User: The target is the Lin2597 protein, with this sequence: MSKYFEYTREENEYYALIKAESKKQADFVYWRDVVKHEDEFAKTGLMIEFNSVEVTEQKALKLFMSSLQEYETEEEIKQGFYETANETILLIDADLI

The starting minibinder is: NSLDKSYSVRVNVGEDGQVSVPVYADGKPIPPFIFKEKNVVIEKVERLANDIFRLTVRYPSGEIKLKEIHASLLR

Here is the predicted structure of the unmutated complex.
């Protein structure tokens, strides 16, 4: 079953919203694709852990919809949200560009 | 191969004024970039290449930053 994890700037370096099956899975995606700290994993060797908060599907959908609503219908956005696979970033911090 | 895909970007302003930049690959959205700062203005979007876009971003401080989206590097 899919869960949703929010990485806020108050607790993390970069904002993200990630769809995953578990916190561990979400933290791996965050490490690999958001912070891209290859050396961090090599240094610790033990585990990857970040300050994510599990949010409800309703909250995740609301956050996702607000990012696209000018250009897509509500139905198109919901379809994309639910069709997104686990281990996928839904929203990512613009500071990373 | 990123050269075989069609990329585009949009600028979205949500109901709360949050600015985001949805990116599309072959018409399908990849994760939007979210500006967490309030009252950010995207003054210009330039396509530099098939998969590269440059944004001129004005922050509330008055600072202007040029940001480049390399769409083919997004997952």

Reply: All structures here are computed, and each gain or loss in binding is a prediction rather than a measurement.

User: The first step is P32L/F33H/K36R. Binder P32 touches target S67, L68 and L91 and pairs backbones with I92. F33 lies against target I92, A94 and I97, and K36 against R9 and Y15. What happens?

Reply: A large loss is predicted, so the starting design stays the parent. The variant has no reliable placement on the target. Polar histidine may suit the nonpolar patch poorly, but the three substitutions cannot be separated.

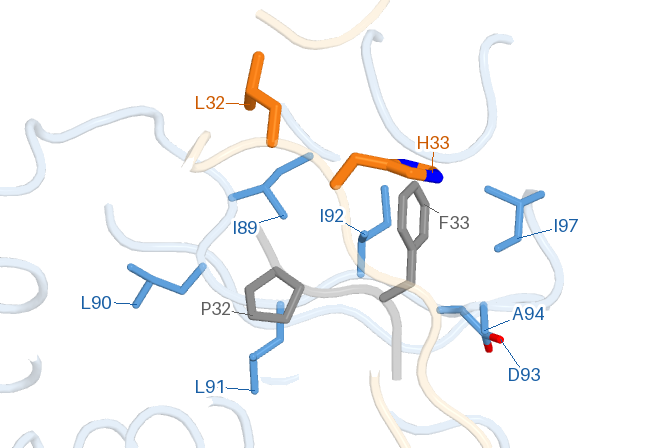
P32L and F33H laid onto the parent's pose near target L91, I92, A94 and I97, with old side chains gray, new ones orange and target residues blue. Dashes in these pictures mark polar contacts in a single prediction; the text counts only contacts that most of the models share.

User: What about K67N? Binder K67 rests against target I97 and hydrogen-bonds to its backbone.

Reply: It is predicted to bind far worse, with an uncertain bound position. I97 ends the target sequence shown, and asparagine probably lacks the reach and charge that let lysine hold it.

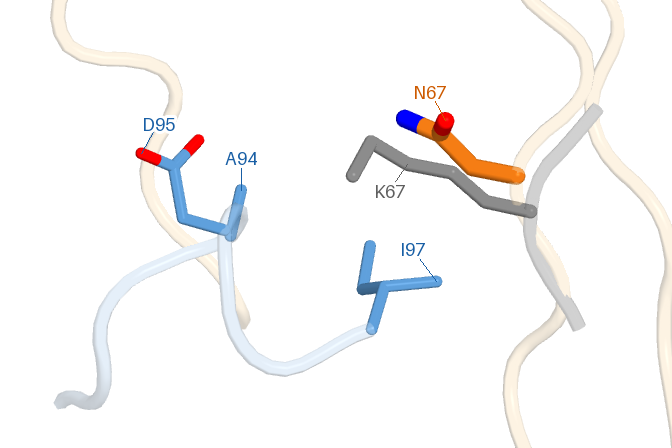
K67N beside target A94, D95 and I97.

User: And F33L, at the strand residue covering target I92, A94 and I97?

Reply: That brings a large predicted loss, and no dependable complex emerges. Leucine is still hydrophobic, so the patch seems to need the size or flat shape of the phenyl ring as well.

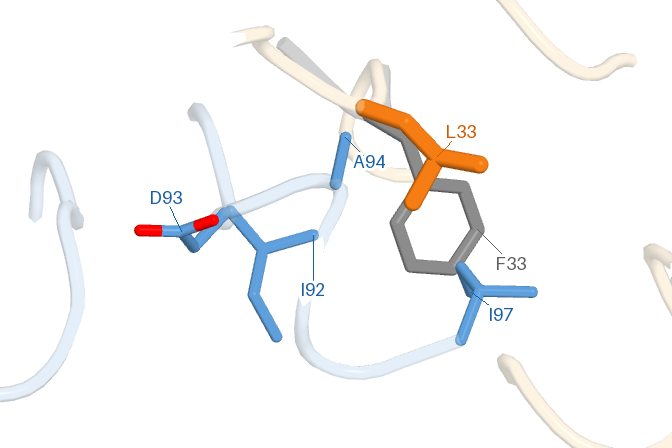
F33L with target I92, A94 and I97.

User: How does K36R do alone? The lysine sits in a loop against target R9 and Y15.

Reply: The variant is predicted to bind worse, and its placement is unclear. The charge is unchanged, so the bulkier guanidinium group may fit poorly beside the target's own arginine.

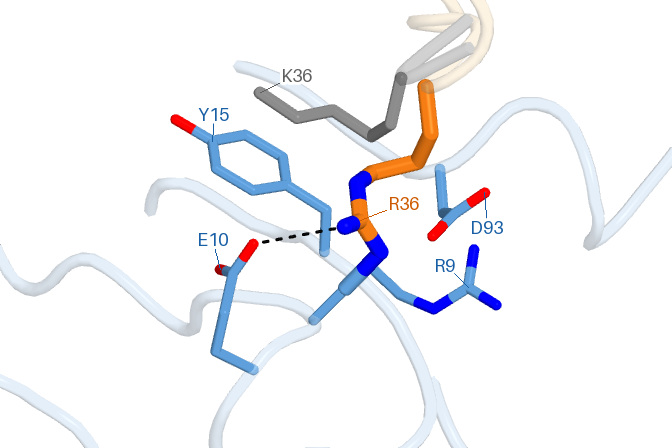
K36R near target R9, E10 and Y15.

User: Next is E15K/I34S/F35N. Binder E15 only grazes target Q69. I34 touches target L91 and pairs backbones with I92 and A94, while F35 contacts A94.

Reply: Predicted binding falls sharply, leaving no trustworthy model of the contacts. Putting two polar residues on a hydrophobic stretch is a plausible cause, though the charge reversal could contribute.

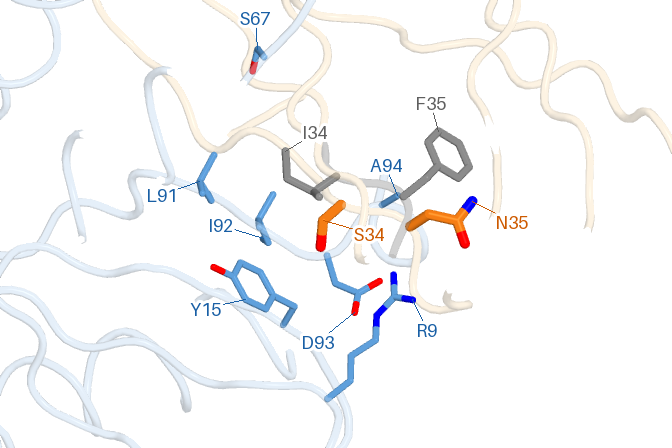
I34S and F35N near target L91, I92 and A94.

User: What does V13R/P32W/K36Y do? Binder V13 has a backbone hydrogen bond with target E70, P32 meets S67, L68, L91 and I92, and K36 meets R9 and Y15.

Reply: The result is a predicted loss. Binder W32 touches target F64, L68 and L91 and pairs with L90 and I92, Y36 touches R9 and hydrogen-bonds to E10, and S20 gains a bond to S67. However, R13 only brushes target S67 and Q69, and binder V11 and N12 lose bonds to Y71, S66 and Q69. Loosening that region may outweigh the additions.

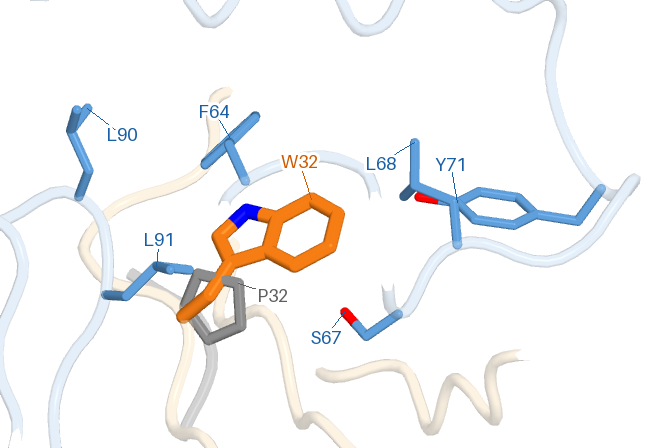
P32W among target F64, S67, L68 and L91.

User: Then comes I34V/K36F. Binder I34 lies on target L91 and pairs with I92 and A94, and K36 is against R9 and Y15.

Reply: This is a predicted gain, and it becomes the parent. The binder shifts, bringing V34 against target A94 and I97 and F36 against A94. Binder P32 picks up target I89 and I92, P29 reaches E76, and F33 now does the backbone pairing, while R10 and V11 let go of Y71 and N12 loses its bond to S66. Valine suits a strand and both new residues suit a nonpolar surface, but either could be responsible.

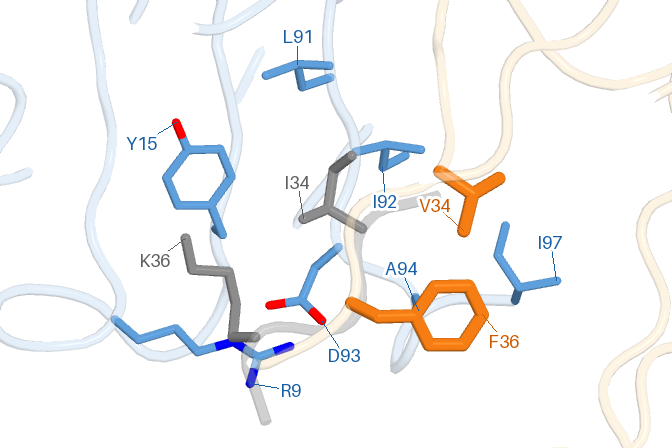
I34V and K36F with target R9, Y15, L91, A94 and I97.

User: How about K28Y/P31M/F33W? Binder K28 has no lasting contact, and P31 touches target F64 and L90. F33 now touches target F64, I77 and L91 and pairs with L90 and I92.

Reply: It is predicted to bind much worse. Y28 stays unengaged, M31 adds target T88, and W33 keeps the pairing but trades L91 for L68. Binder P29 loses target E76. The larger side chains may fit less well, although these modest contact changes do not explain so large a drop.

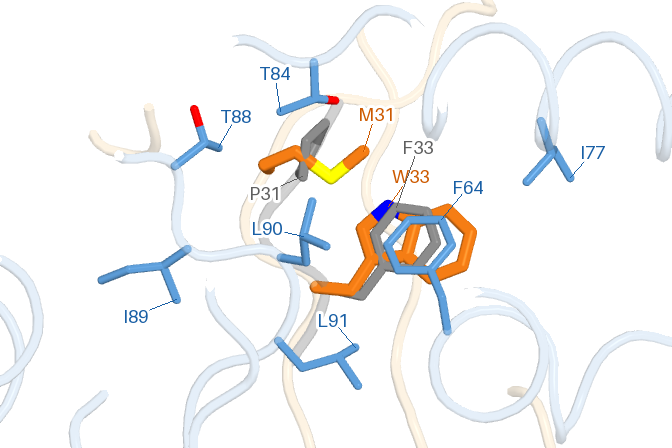
F33W and P31M near target F64, I77, T88, L90 and L91.

User: And S20L/F36K? In this parent, binder S20 makes no consistent contact and F36 touches target A94.

Reply: A large loss is predicted, with no settled binding position. The starting design accommodates K36, which casts suspicion on leucine at a site where serine can hydrogen-bond to target S67. The shifted pose might also depend on F36.

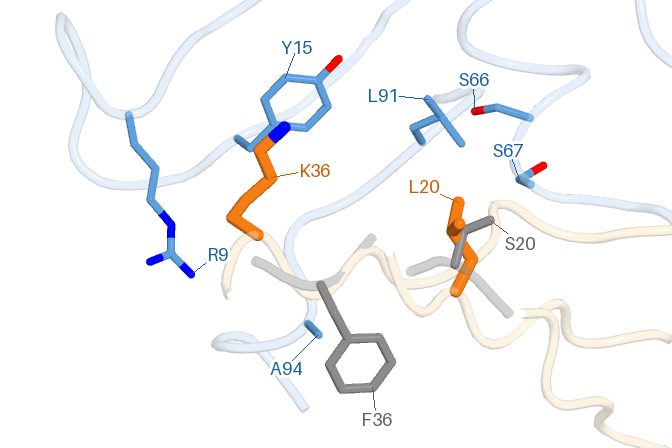
F36K and S20L with target R9, Y15, S67 and A94.

User: What follows from V13I/F36E/K67Y? Binder V13 skims target S67, F36 touches A94, and K67 makes only light contact with A94, D95 and I97.

Reply: Predicted binding is far worse, and the complex is too uncertain to read. E36 may bring negative charge near target D95, and tyrosine removes the lysine that can bond to I97, but no single cause is isolated.

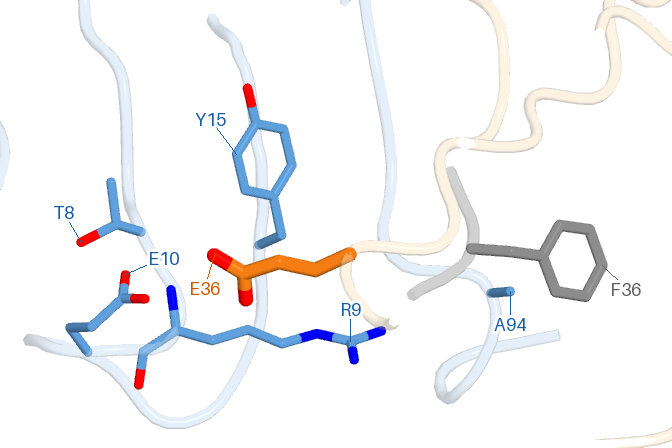
F36E laid onto the parent's pose near target R9, E10, Y15 and A94.

User: Consider P31M/P32Y/F33Y. Binder P31 touches target F64 and L90, and P32 touches I89, L91 and I92. F33 contacts target F64, I77 and L91 and pairs with L90 and I92.

Reply: This one is predicted to bind worse. The binder moves, placing M31 on target I92, Y32 on F64, L68 and L91 with a backbone bond to I92, and Y33 on I92, A94 and I97. Binder R10 and Y24 gain bonds to target Y71 and E72, but V34 loses A94 and I97, and P29 loses E76. The added bulk may force a less favorable fit.

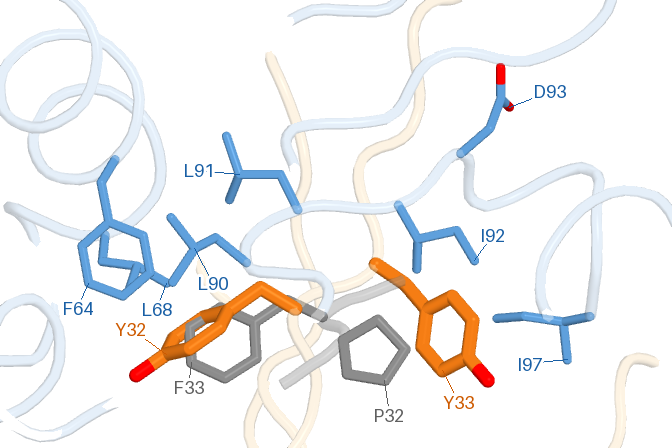
F33Y and P32Y near target F64, L68, L91, I92 and I97, with the parent laid onto the variant's pose.

User: What about P32A? The proline touches target I89, L91 and I92.

Reply: It gives a predicted gain and is carried forward. The pose shifts, and A32 pairs backbones with target L90 and I92. Binder R10 regains target Y71, and N12 and S20 bond to the backbones of S66 and S67, while P29 loses E76, P31 loses L90 and F33 leaves F64. Alanine has the backbone NH that proline lacks, which probably completes the strand pairing. W32 makes the same pairing in a variant with a predicted loss, so small size may matter too.

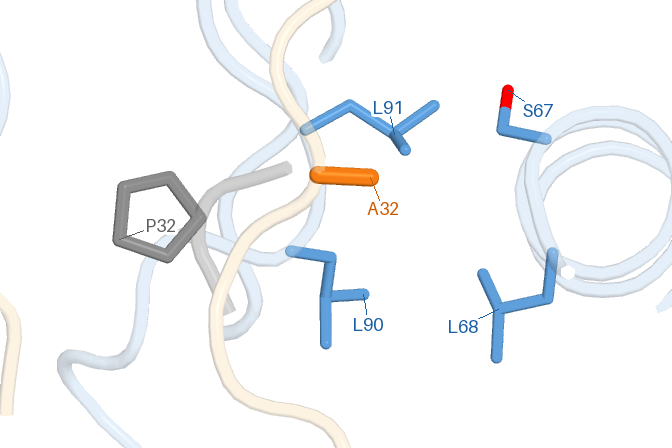
P32A with target S67, L68, L90 and L91, the parent laid onto the variant's pose.

User: How does E37P fare? Binder E37 is in a loop, close to the like charge of target D95.

Reply: The prediction is a large loss, without a credible bound arrangement. Any relief from repulsion is evidently not enough. Proline may distort the loop, and it cannot form the salt bridge to target R9 seen in the starting design.

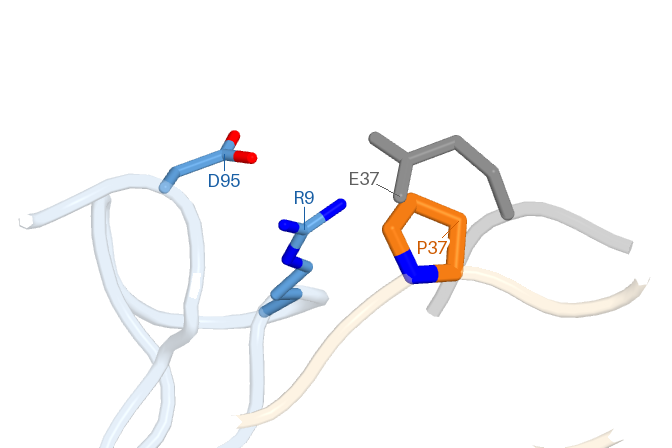
E37P laid onto the parent's pose beside target R9 and D95.

User: And F33H/F35S? Binder F33 is back on target I92, A94 and I97, and F35 touches A94.

Reply: The pair is predicted to bind far worse, and its position is unresolved. Both substitutions probably strip hydrophobic cover from around target A94.

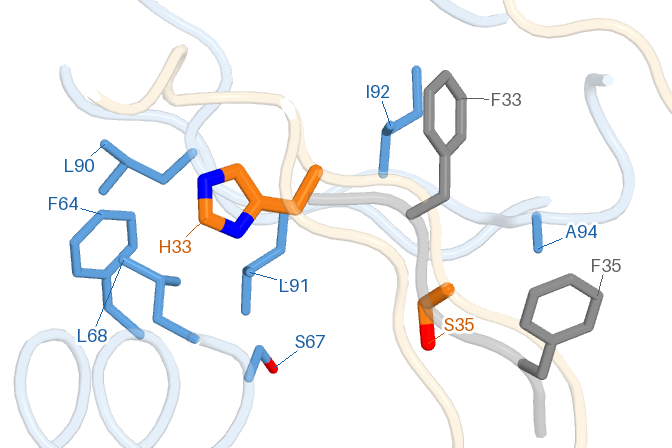
F33H and F35S laid onto the parent's pose near target L91, I92 and A94.

User: What of V11M/V34G/E37K? Binder V11 has no stable contact, V34 touches target L91 and pairs with I92 and A94, and E37 is near D95.

Reply: Again there is a large predicted loss and no reliable pose. Glycine removes the side chain facing target L91 and may loosen the strand, while K37 could be repelled by target R9. Their shares, and that of M11, are unknown.

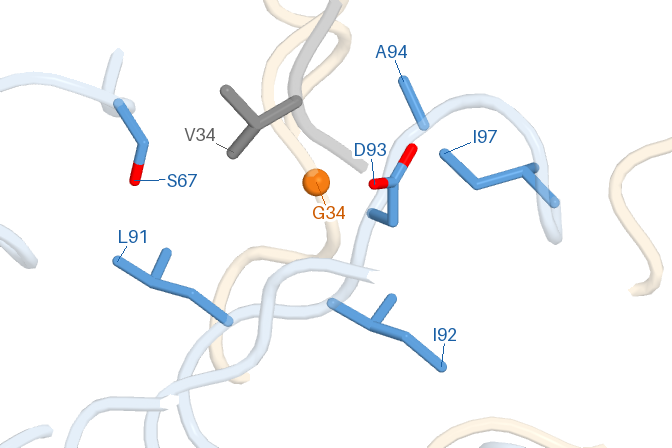
V34G beside target L91, I92 and A94.

User: What happens with P29V/P31I/F36K? Binder P29 touches target F64 and L68, P31 touches I89 and I92, and F36 now lies against R9 and Y15.

Reply: The variant is predicted to bind better and becomes the parent. V29 keeps target F64 and L68, and I31 adds L90 to its contacts. K36 touches target R9 and forms a salt bridge with D95, and binder K28 gains one with E83. Replacing prolines with beta-branched residues probably steadies the strand, though the restored lysine may share the credit.

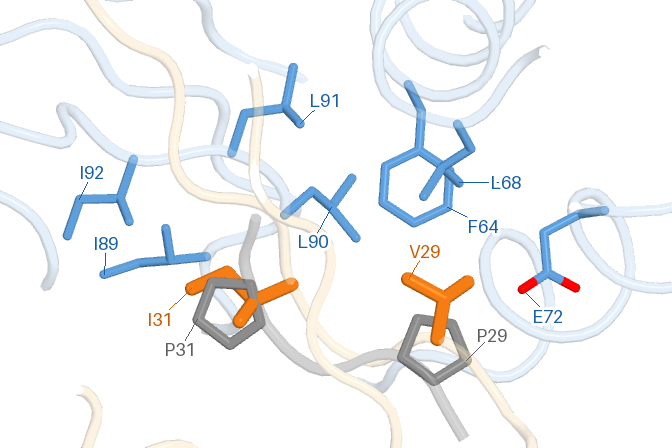
P31I and P29V with target F64, L68, I89, L90 and I92.

User: Which design is best overall?

Reply: That last variant, P29V/P31I/P32A/I34V relative to the start, is predicted to bind far better than the starting design, with a confidently modelled interface. Its sequence is: NSLDKSYSVRVNVGEDGQVSVPVYADGKVIIAFVFKEKNVVIEKVERLANDIFRLTVRYPSGEIKLKEIHASLLR

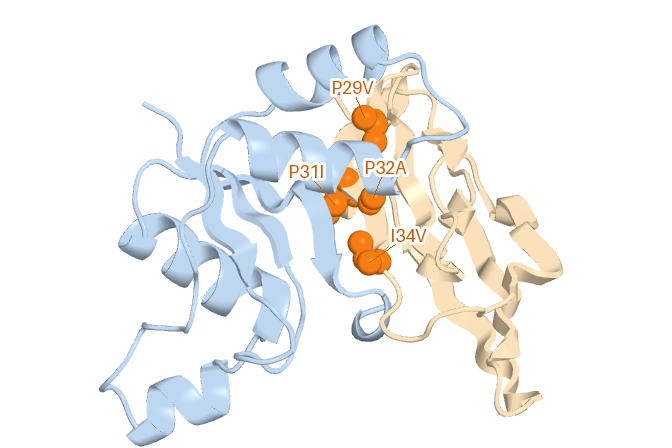
The whole final complex, with the target pale blue, the binder pale orange and side chains that differ from the start as orange spheres.

User: So what does this target want from a binder?

Reply: The predictions favor a binder strand that pairs with the target backbone at L90, I92 and A94, through binder positions 32 and 34. They favor alanine at 32 and branched hydrophobic residues at 29, 31 and 34, covering target F64, L68 and I89 through I92, though those three are only tested in combinations. Phenylalanine is preferred at 33, over target I92, A94 and I97, and F35 adds cover at A94.

Around that core, binder K67 holds target I97, N12 and S20 bond to the backbone around S66 to Q69, and K28 and K36 pair with E83 and D95. Position 36 accepts lysine or phenylalanine depending on context.

The predictions argue against proline at 32 or 37, leucine at 33, arginine at 36 and asparagine at 67. On the weaker evidence of combined substitutions, they also disfavor bulky residues at 32, polar residues at 33 to 35 and glycine at 34.